Client: The target is an Lrp/AsnC ligand binding domain-containing protein from a Thermoplasmatota archaeon.

Target sequence: MKWVENNMINAYMFMNVEPGCSQQTLTRMRRVNQIESVSVVSGDHDLIARVSVDDLERLHDITAEVHCIRGVMKTNTHVISKEINVGK

Starting binder: DLKKLVLVEYELTLPDGRKLSSQLIARKKKSISNDSLLERFKSSIKTIARRNSEGSPDREFRVRVKLTDLDSGDSETFEFAFTFPNGRRKKR

Structure prediction before any mutation:
Amino acid sequence: MKWVENNMINAYMFMNVEPGCSQQTLTRMRRVNQIESVSVVSGDHDLIARVSVDDLERLHDITAEVHCIRGVMKTNTHVISKEINVGK
Amino acid sequence: DLKKLVLVEYELTLPDGRKLSSQLIARKKKSISNDSLLERFKSSIKTIARRNSEGSPDREFRVRVKLTDLDSGDSETFEFAFTFPNGRRKKR
Repeated sequence: MKWVENNMINAYMFMNVEPGCSQQTLTRMRRVNQIESVSVVSGDHDLIARVSVDDLERLHDITAEVHCIRGVMKTNTHVISKEINVGK
Repeated sequence: DLKKLVLVEYELTLPDGRKLSSQLIARKKKSISNDSLLERFKSSIKTIARRNSEGSPDREFRVRVKLTDLDSGDSETFEFAFTFPNGRRKKR
């Protein structure tokens, strides 16, 4: 017997943007529903967003919305398969 | 399992040569072909392209999409191109 779980799908979206576009992108991402947070980071990516959706098709829609923000060049979205809360 | 996971990688080349790319996971029913999944991504990519087409009517957008079955590792690559002369056009 199988059943369908109705769990939220959580993901990290790593982004690269054109030089000088990080603040604009942050501002525009506030309008994208299901984005819980966006951080400016160091390293090979410019921004990381935490995204929460109820199915993977919504993740496609979010990806397209993000790419409609001028200056966004790459997105790489990783679905979280396991996560724990480290209460301290 | 009625559904399987597919890694989707796509690259959109704008008329000015800039490239936009994405990588994400999608679900697909095992009984359908990659073509059905591709059609959904074509729609999304055309939306992105239209938003980046300002001042560039009749200029070509090129797309490469790679779909990889995460169970088998088998992959399939699709390439296509389109323009926005006076409205949207879709290829069969």

Consultant: Every structure and binding change here is a computed prediction, not a measurement.

Client: Binder R18, on strand 2, forms a salt bridge with target E18. Is the R18→E variant predicted to hold the target more tightly?

Consultant: Seemingly not; its grip loosens greatly, and no reliable bound arrangement emerges. Setting a negative charge beside the target's glutamate probably turns attraction into repulsion.

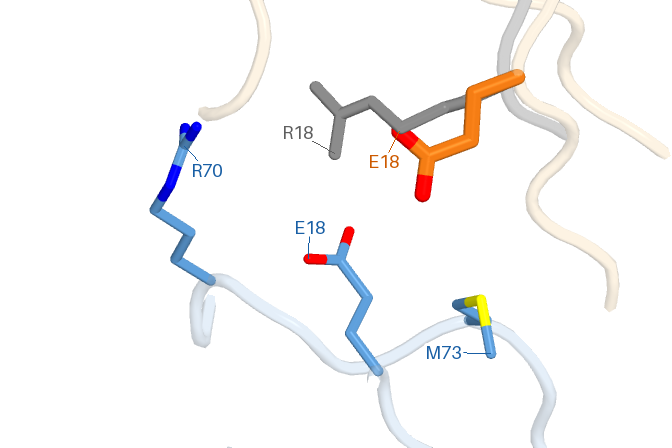
R18→E laid onto the earlier pose near target E18, R70 and M73, with the old side chain gray, the new one orange and target residues blue. Only one of the repeated predictions is pictured each time, with dashes for its possible hydrogen bonds; a bond that most other predictions lack is treated as absent in the text.

Client: Binder L20, on the same strand, rests against target M73. Would L20→I tighten or loosen the predicted grip?

Consultant: Tighten it, so this becomes the running best. I20 touches target H67 as well as M73, and binder R18 now reaches M73 too. Isoleucine branches near the backbone, which suits strands and may fit this spot more snugly.

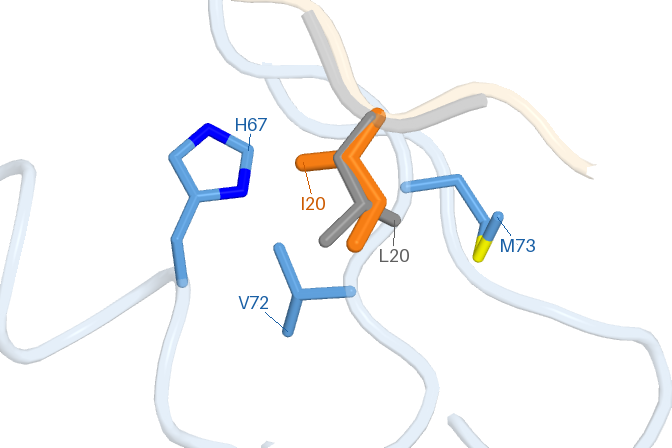
L20→I beside target H67, V72 and M73.

Client: Binder N52, in helix 1, hydrogen-bonds to the backbone of target H67. Claim: the N52→M variant and the running best bind about equally. True or false?

Consultant: False; the variant is predicted to bind far worse. The binder shifts, M52 lies against target A64, and the E18 salt bridge and a backbone bond to target M73 disappear. The cost may come from that shift more than from methionine itself.

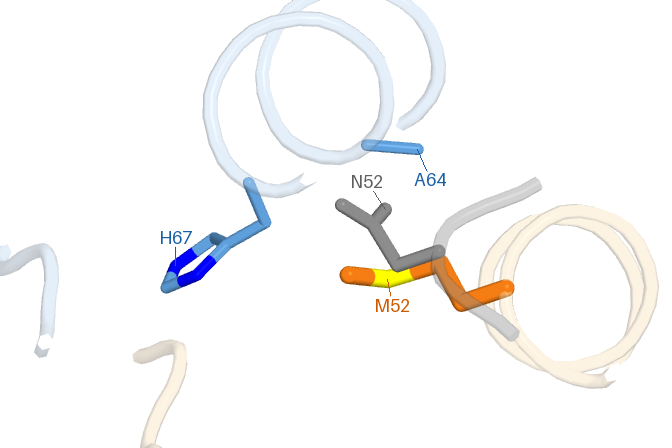
N52→M near target A64 and H67, with the old binder laid onto the new pose.

Client: Binder Y10, on strand 1, only grazes target T63 and H67. Does Y10→Q give a tighter predicted hold?

Consultant: Seemingly not; it loosens sharply, with no dependable bound pose. Such light contacts don't explain that. Perhaps the aromatic ring supports the binder's own structure.

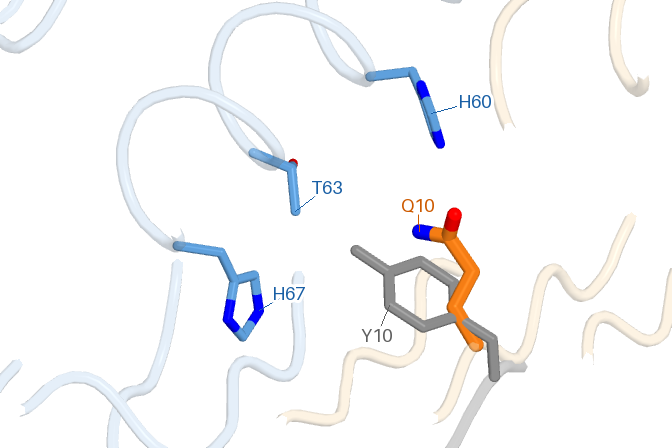
Y10→Q near target H60, T63 and H67.

Client: Binder Q23, on strand 2, pairs its backbone with target T75 and T77, and both touches and hydrogen-bonds to N76. Would Q23→H tighten or loosen the modelled grip?

Consultant: Loosen it, by a lot. H23 keeps the pairing and still touches N76, without the hydrogen bond. Binder R18 loses target M73, and binder R40 loses a bond to target E57's backbone. The rigid ring may unsettle the wider fit, but the cause is unclear.

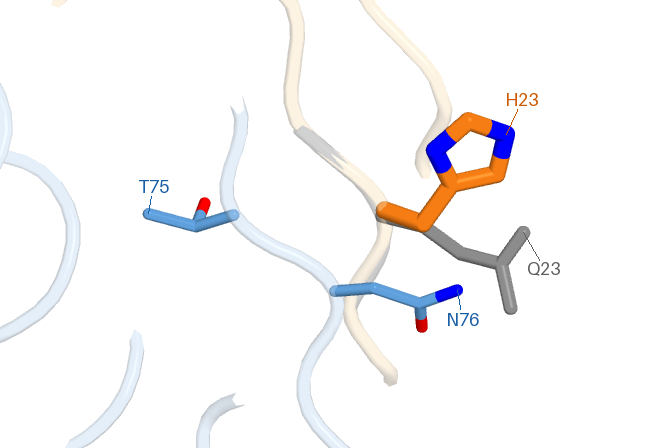
Q23→H beside target T75 and N76.

Client: Binder I25, further along strand 2, brushes target L56 and L59. Claim: I25→P leaves binding about equal. True or false?

Consultant: False; the variant is predicted to bind better and becomes the running best. P25 nestles against target L59 and V79. Proline often disrupts strands, but just beyond the paired stretch its compact ring seems to suit this hydrophobic patch.

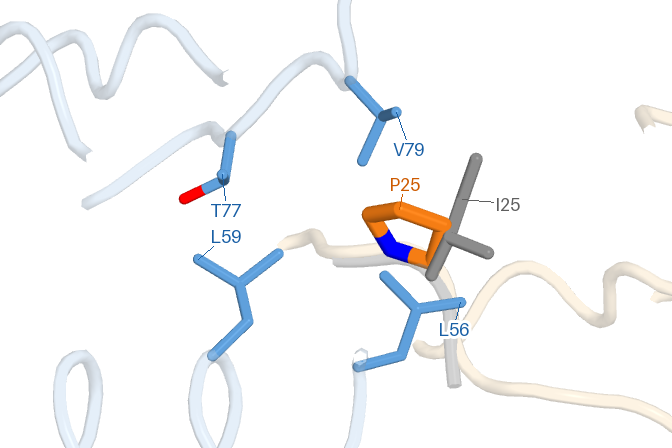
I25→P among target L56, L59, T77 and V79.

Client: Back to binder Q23, with its backbone pairing and its bond to target N76. Is Q23→L expected to hold on more tightly?

Consultant: Seemingly not; its grip stays similar, so Q23 remains. Leucine keeps the pairing and leans on N76 without a hydrogen bond. That bond therefore looks dispensable, and its loss is unlikely to explain the histidine result.

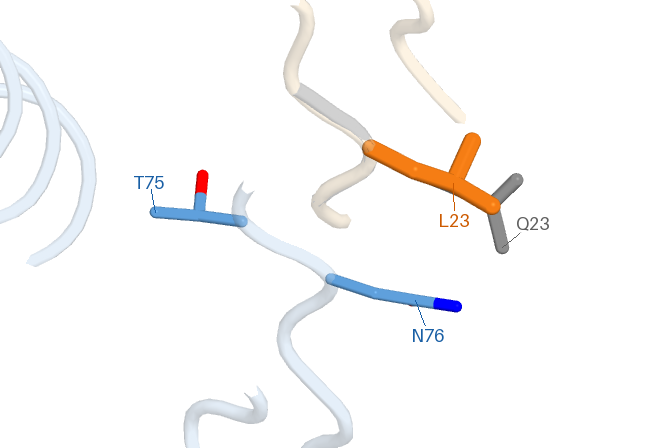
Q23→L beside target T75 and N76.

Client: Binder I48, in helix 1, sits against target A64 and H67. Would I48→Q tighten or loosen the predicted grip?

Consultant: Neither, likely, and I48 stays. Glutamine covers the same two residues, which suggests that filling this space matters more than being strictly hydrophobic.

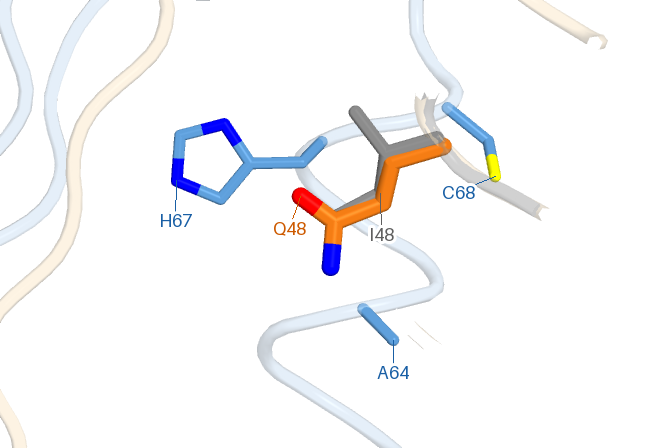
I48→Q near target A64, H67 and C68.

Client: Binder S44, one helical turn earlier, scarcely reaches target A64. Claim: the S44→R variant binds about as well as the running best. True or false?

Consultant: False; it is computed to bind better, and is carried forward. R44 forms salt bridges with target E57 and D61, hydrogen-bonds to E57's backbone, and lies along H60 and A64. Its length and positive charge probably engage an acidic helix face that serine cannot reach.

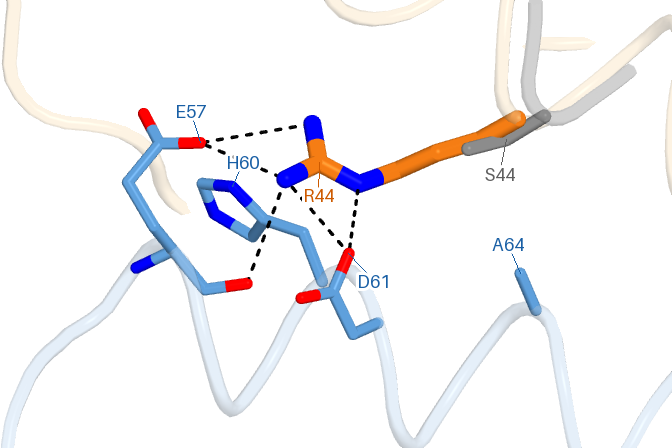
S44→R facing target E57, H60, D61 and A64.

Client: Binder L24, on strand 2, presses against target H60 and T63. Does the L24→Y variant hold tighter in the predictions?

Consultant: Seemingly not; its grip loosens greatly. Tyrosine touches the same pair, and binder A26 gains contact with H60. But binder F41 loses H60, and binder R44 loses both links to target E57. The larger ring probably crowds the interface and displaces its neighbors.

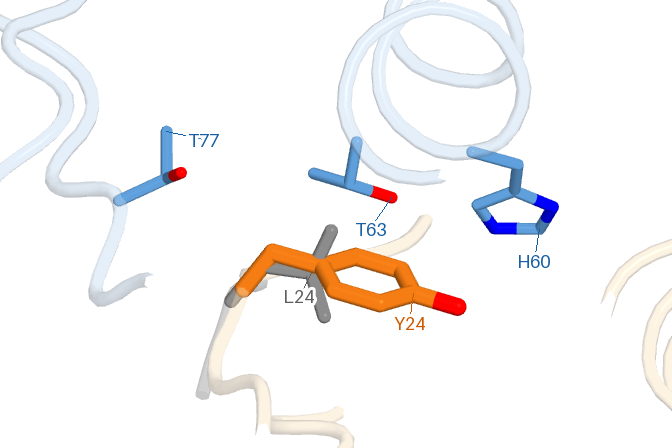
L24→Y near target H60, T63 and T77.

Client: Binder S22, also on strand 2, hydrogen-bonds to target T75. Would S22→L tighten or loosen the expected grip?

Consultant: Loosen it severely. The binder adopts another pose, with L22 against target H60 and T77. Leucine cannot make serine's side-chain bond and may be too bulky for the original arrangement.

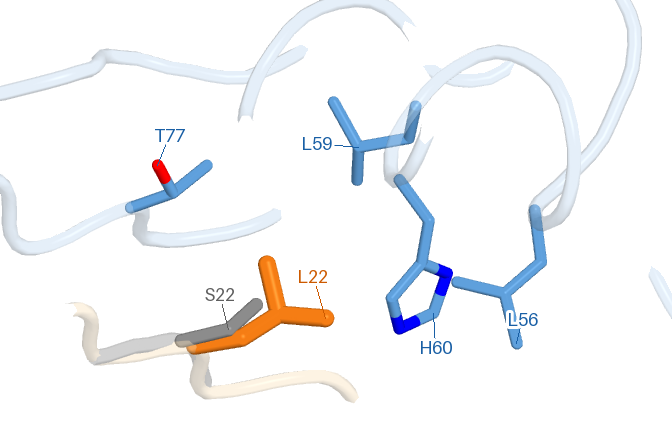
S22→L near target L56, L59, H60 and T77, with the old binder laid onto the new pose.

Client: Next door, binder S21 bonds through its backbone to target H67 and to the backbones of M73 and T75. Claim: S21→A leaves binding about equal. True or false?

Consultant: True, about equal by prediction, so S21 stays. Alanine keeps all those bonds, presumably because none needs the serine hydroxyl.

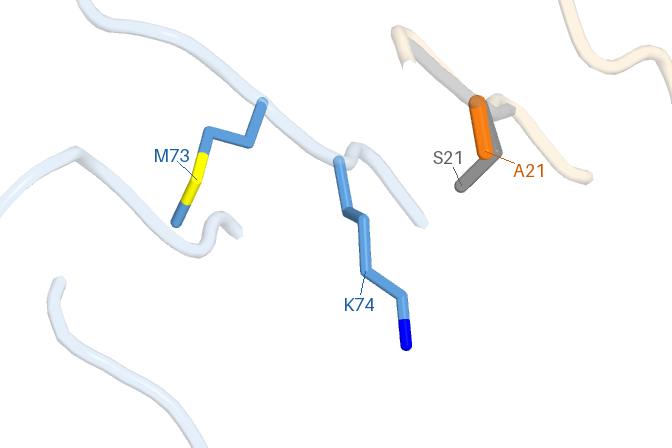
S21→A beside target M73 and K74.

Client: Binder R18 bridges to target E18 but also lies near the positive target R70. Is R18→K predicted to hold on more tightly?

Consultant: Seemingly not; its grip stays similar, and R18 remains. Lysine preserves the salt bridge and touches target M73. Together with the glutamate result, this suggests that positive charge matters more than which residue supplies it.

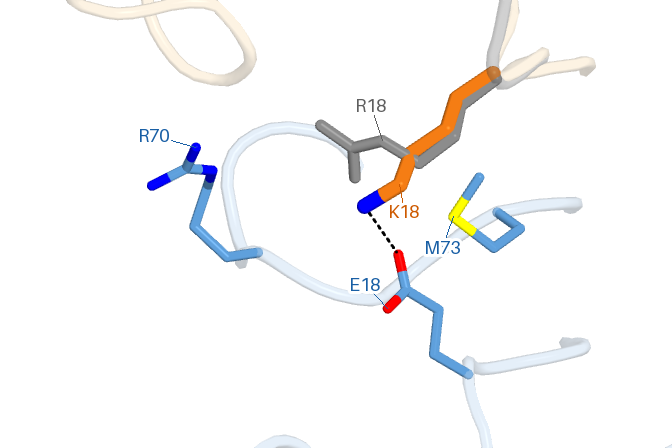
R18→K near target E18, R70 and M73.

Client: In binder helix 1, F41 touches target H60, R44 bridges to E57 and D61, and I48 covers A64 and H67. Would F41→K/R44→T/I48→V tighten or loosen the modelled grip?

Consultant: Loosen it. K41 touches and hydrogen-bonds to H60, and V48 keeps isoleucine's partners, but T44 only skims H60 and A64. The lost salt bridges are a plausible cause, though this trial cannot separate the three mutations.

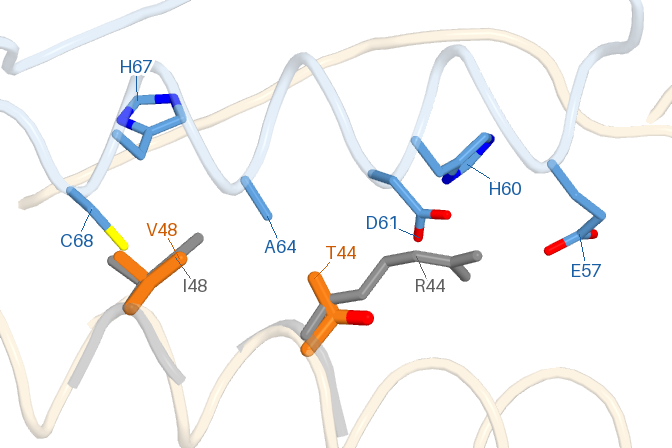
R44→T and I48→V facing target E57, H60, D61, A64, H67 and C68.

Client: Binder I20 now rests on target H67. Claim: the I20→T variant and the running best bind about equally. True or false?

Consultant: False; the variant is predicted to bind worse. Yet T20 hydrogen-bonds to target H67 and the backbones of V72 and M73, and touches M73. The contacts don't explain the decline, though a short polar group may not repay the cost of shedding water.

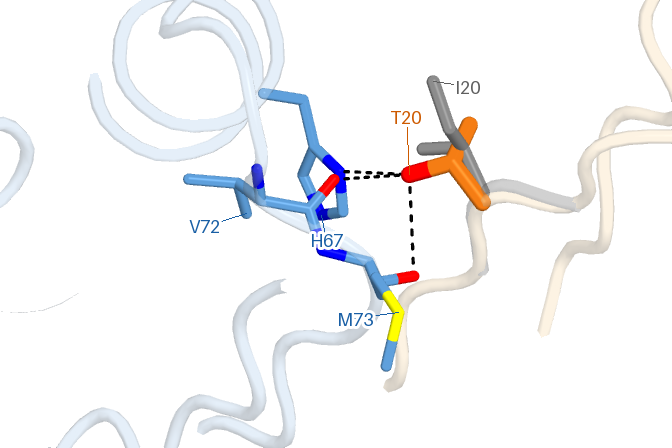
I20→T beside target H67, V72 and M73.

Client: Binder Y10 grazes target T63 and H67, R18 bridges to target E18, and R27, on strand 2, touches target L56. Does Y10→L/R18→F/R27→K give a tighter computed hold?

Consultant: Seemingly not; the grip loosens. L10 has no lasting target contact, F18 lies against E18 and M73 without a salt bridge, and K27 still touches L56. Binder S22 also loses its bond to target T75. The missing polar links may matter, but no single mutation can be blamed.

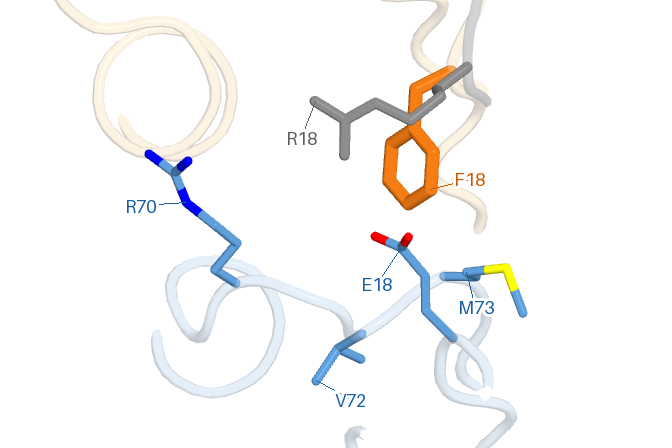
R18→F near target E18, R70, V72 and M73.

Client: Around target H67, binder I20 makes firm contact, while Y10 and N52 now touch only lightly. Would Y10→W/I20→K/N52→M tighten or loosen the predicted grip?

Consultant: Tighten it, making this the running best. W10 lies against H67. K20 touches it too, and hydrogen-bonds to the backbones of target H67, I69 and V72, whose carbonyl oxygens probably suit lysine's positive tip. M52 meets target C68 and R70. No mutation earns the credit alone, and since N52→M fared badly in an earlier background, its effect seems to depend on its surroundings.

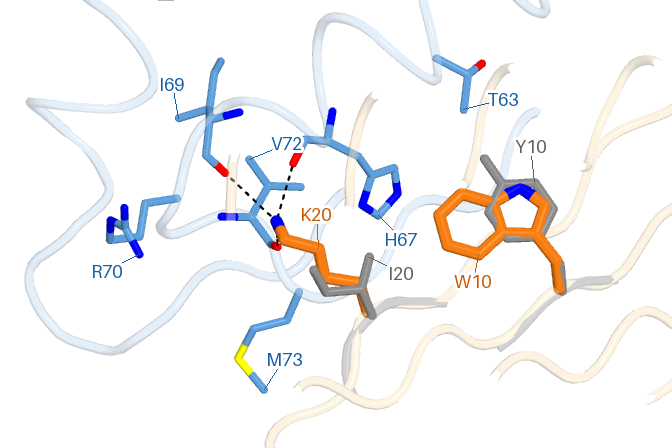
I20→K and Y10→W near target T63, H67, I69, R70, V72 and M73.

Client: Which design is best overall?

Consultant: That one, which differs from the start by Y10→W/L20→K/I25→P/S44→R/N52→M. It is predicted to bind far better than the starting binder, with a confidently modelled interface.

Final binder: DLKKLVLVEWELTLPDGRKKSSQLPARKKKSISNDSLLERFKSRIKTIARRMSEGSPDREFRVRVKLTDLDSGDSETFEFAFTFPNGRRKKR

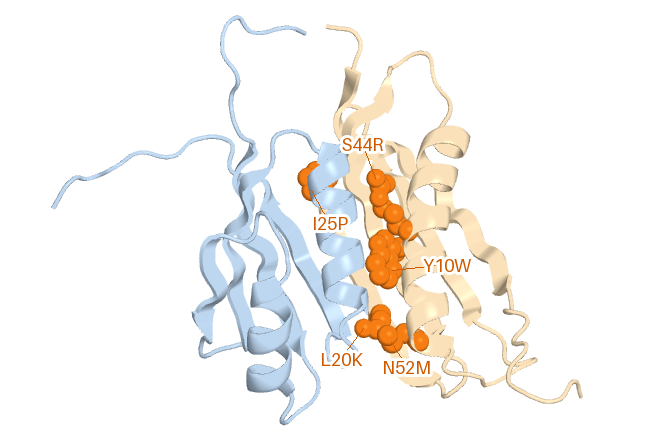
The final complex, with the target pale blue, the binder pale orange and the side chains that differ from the start as orange spheres.

Client: What does this target want from a binder?

Consultant: The predictions favor a strand that pairs, through binder positions 21 and 23, with the backbone of target M73, T75 and T77. Those positions allow some freedom: alanine at 21, leucine at 23. Around them, the favored choices are a small hydrogen-bonding residue at 22, leucine at 24 against target H60 and T63, and proline at 25 against target V79.

They also favor positive side chains at binder 18, for target E18, and at 44, for target E57 and D61. Binder R40 and E54 add salt bridges to target E57 and R70, though neither is varied here. Around target H67, isoleucine or glutamine serves at binder 48, and the favored combination is a large aromatic at 10, lysine at 20 and methionine at 52.

They disfavor negative charge at binder 18, extra bulk at 22 or 24, histidine at 23, glutamine at 10 and threonine at 20. Methionine at 52 is favored only in combination, so it is a risky mutation alone.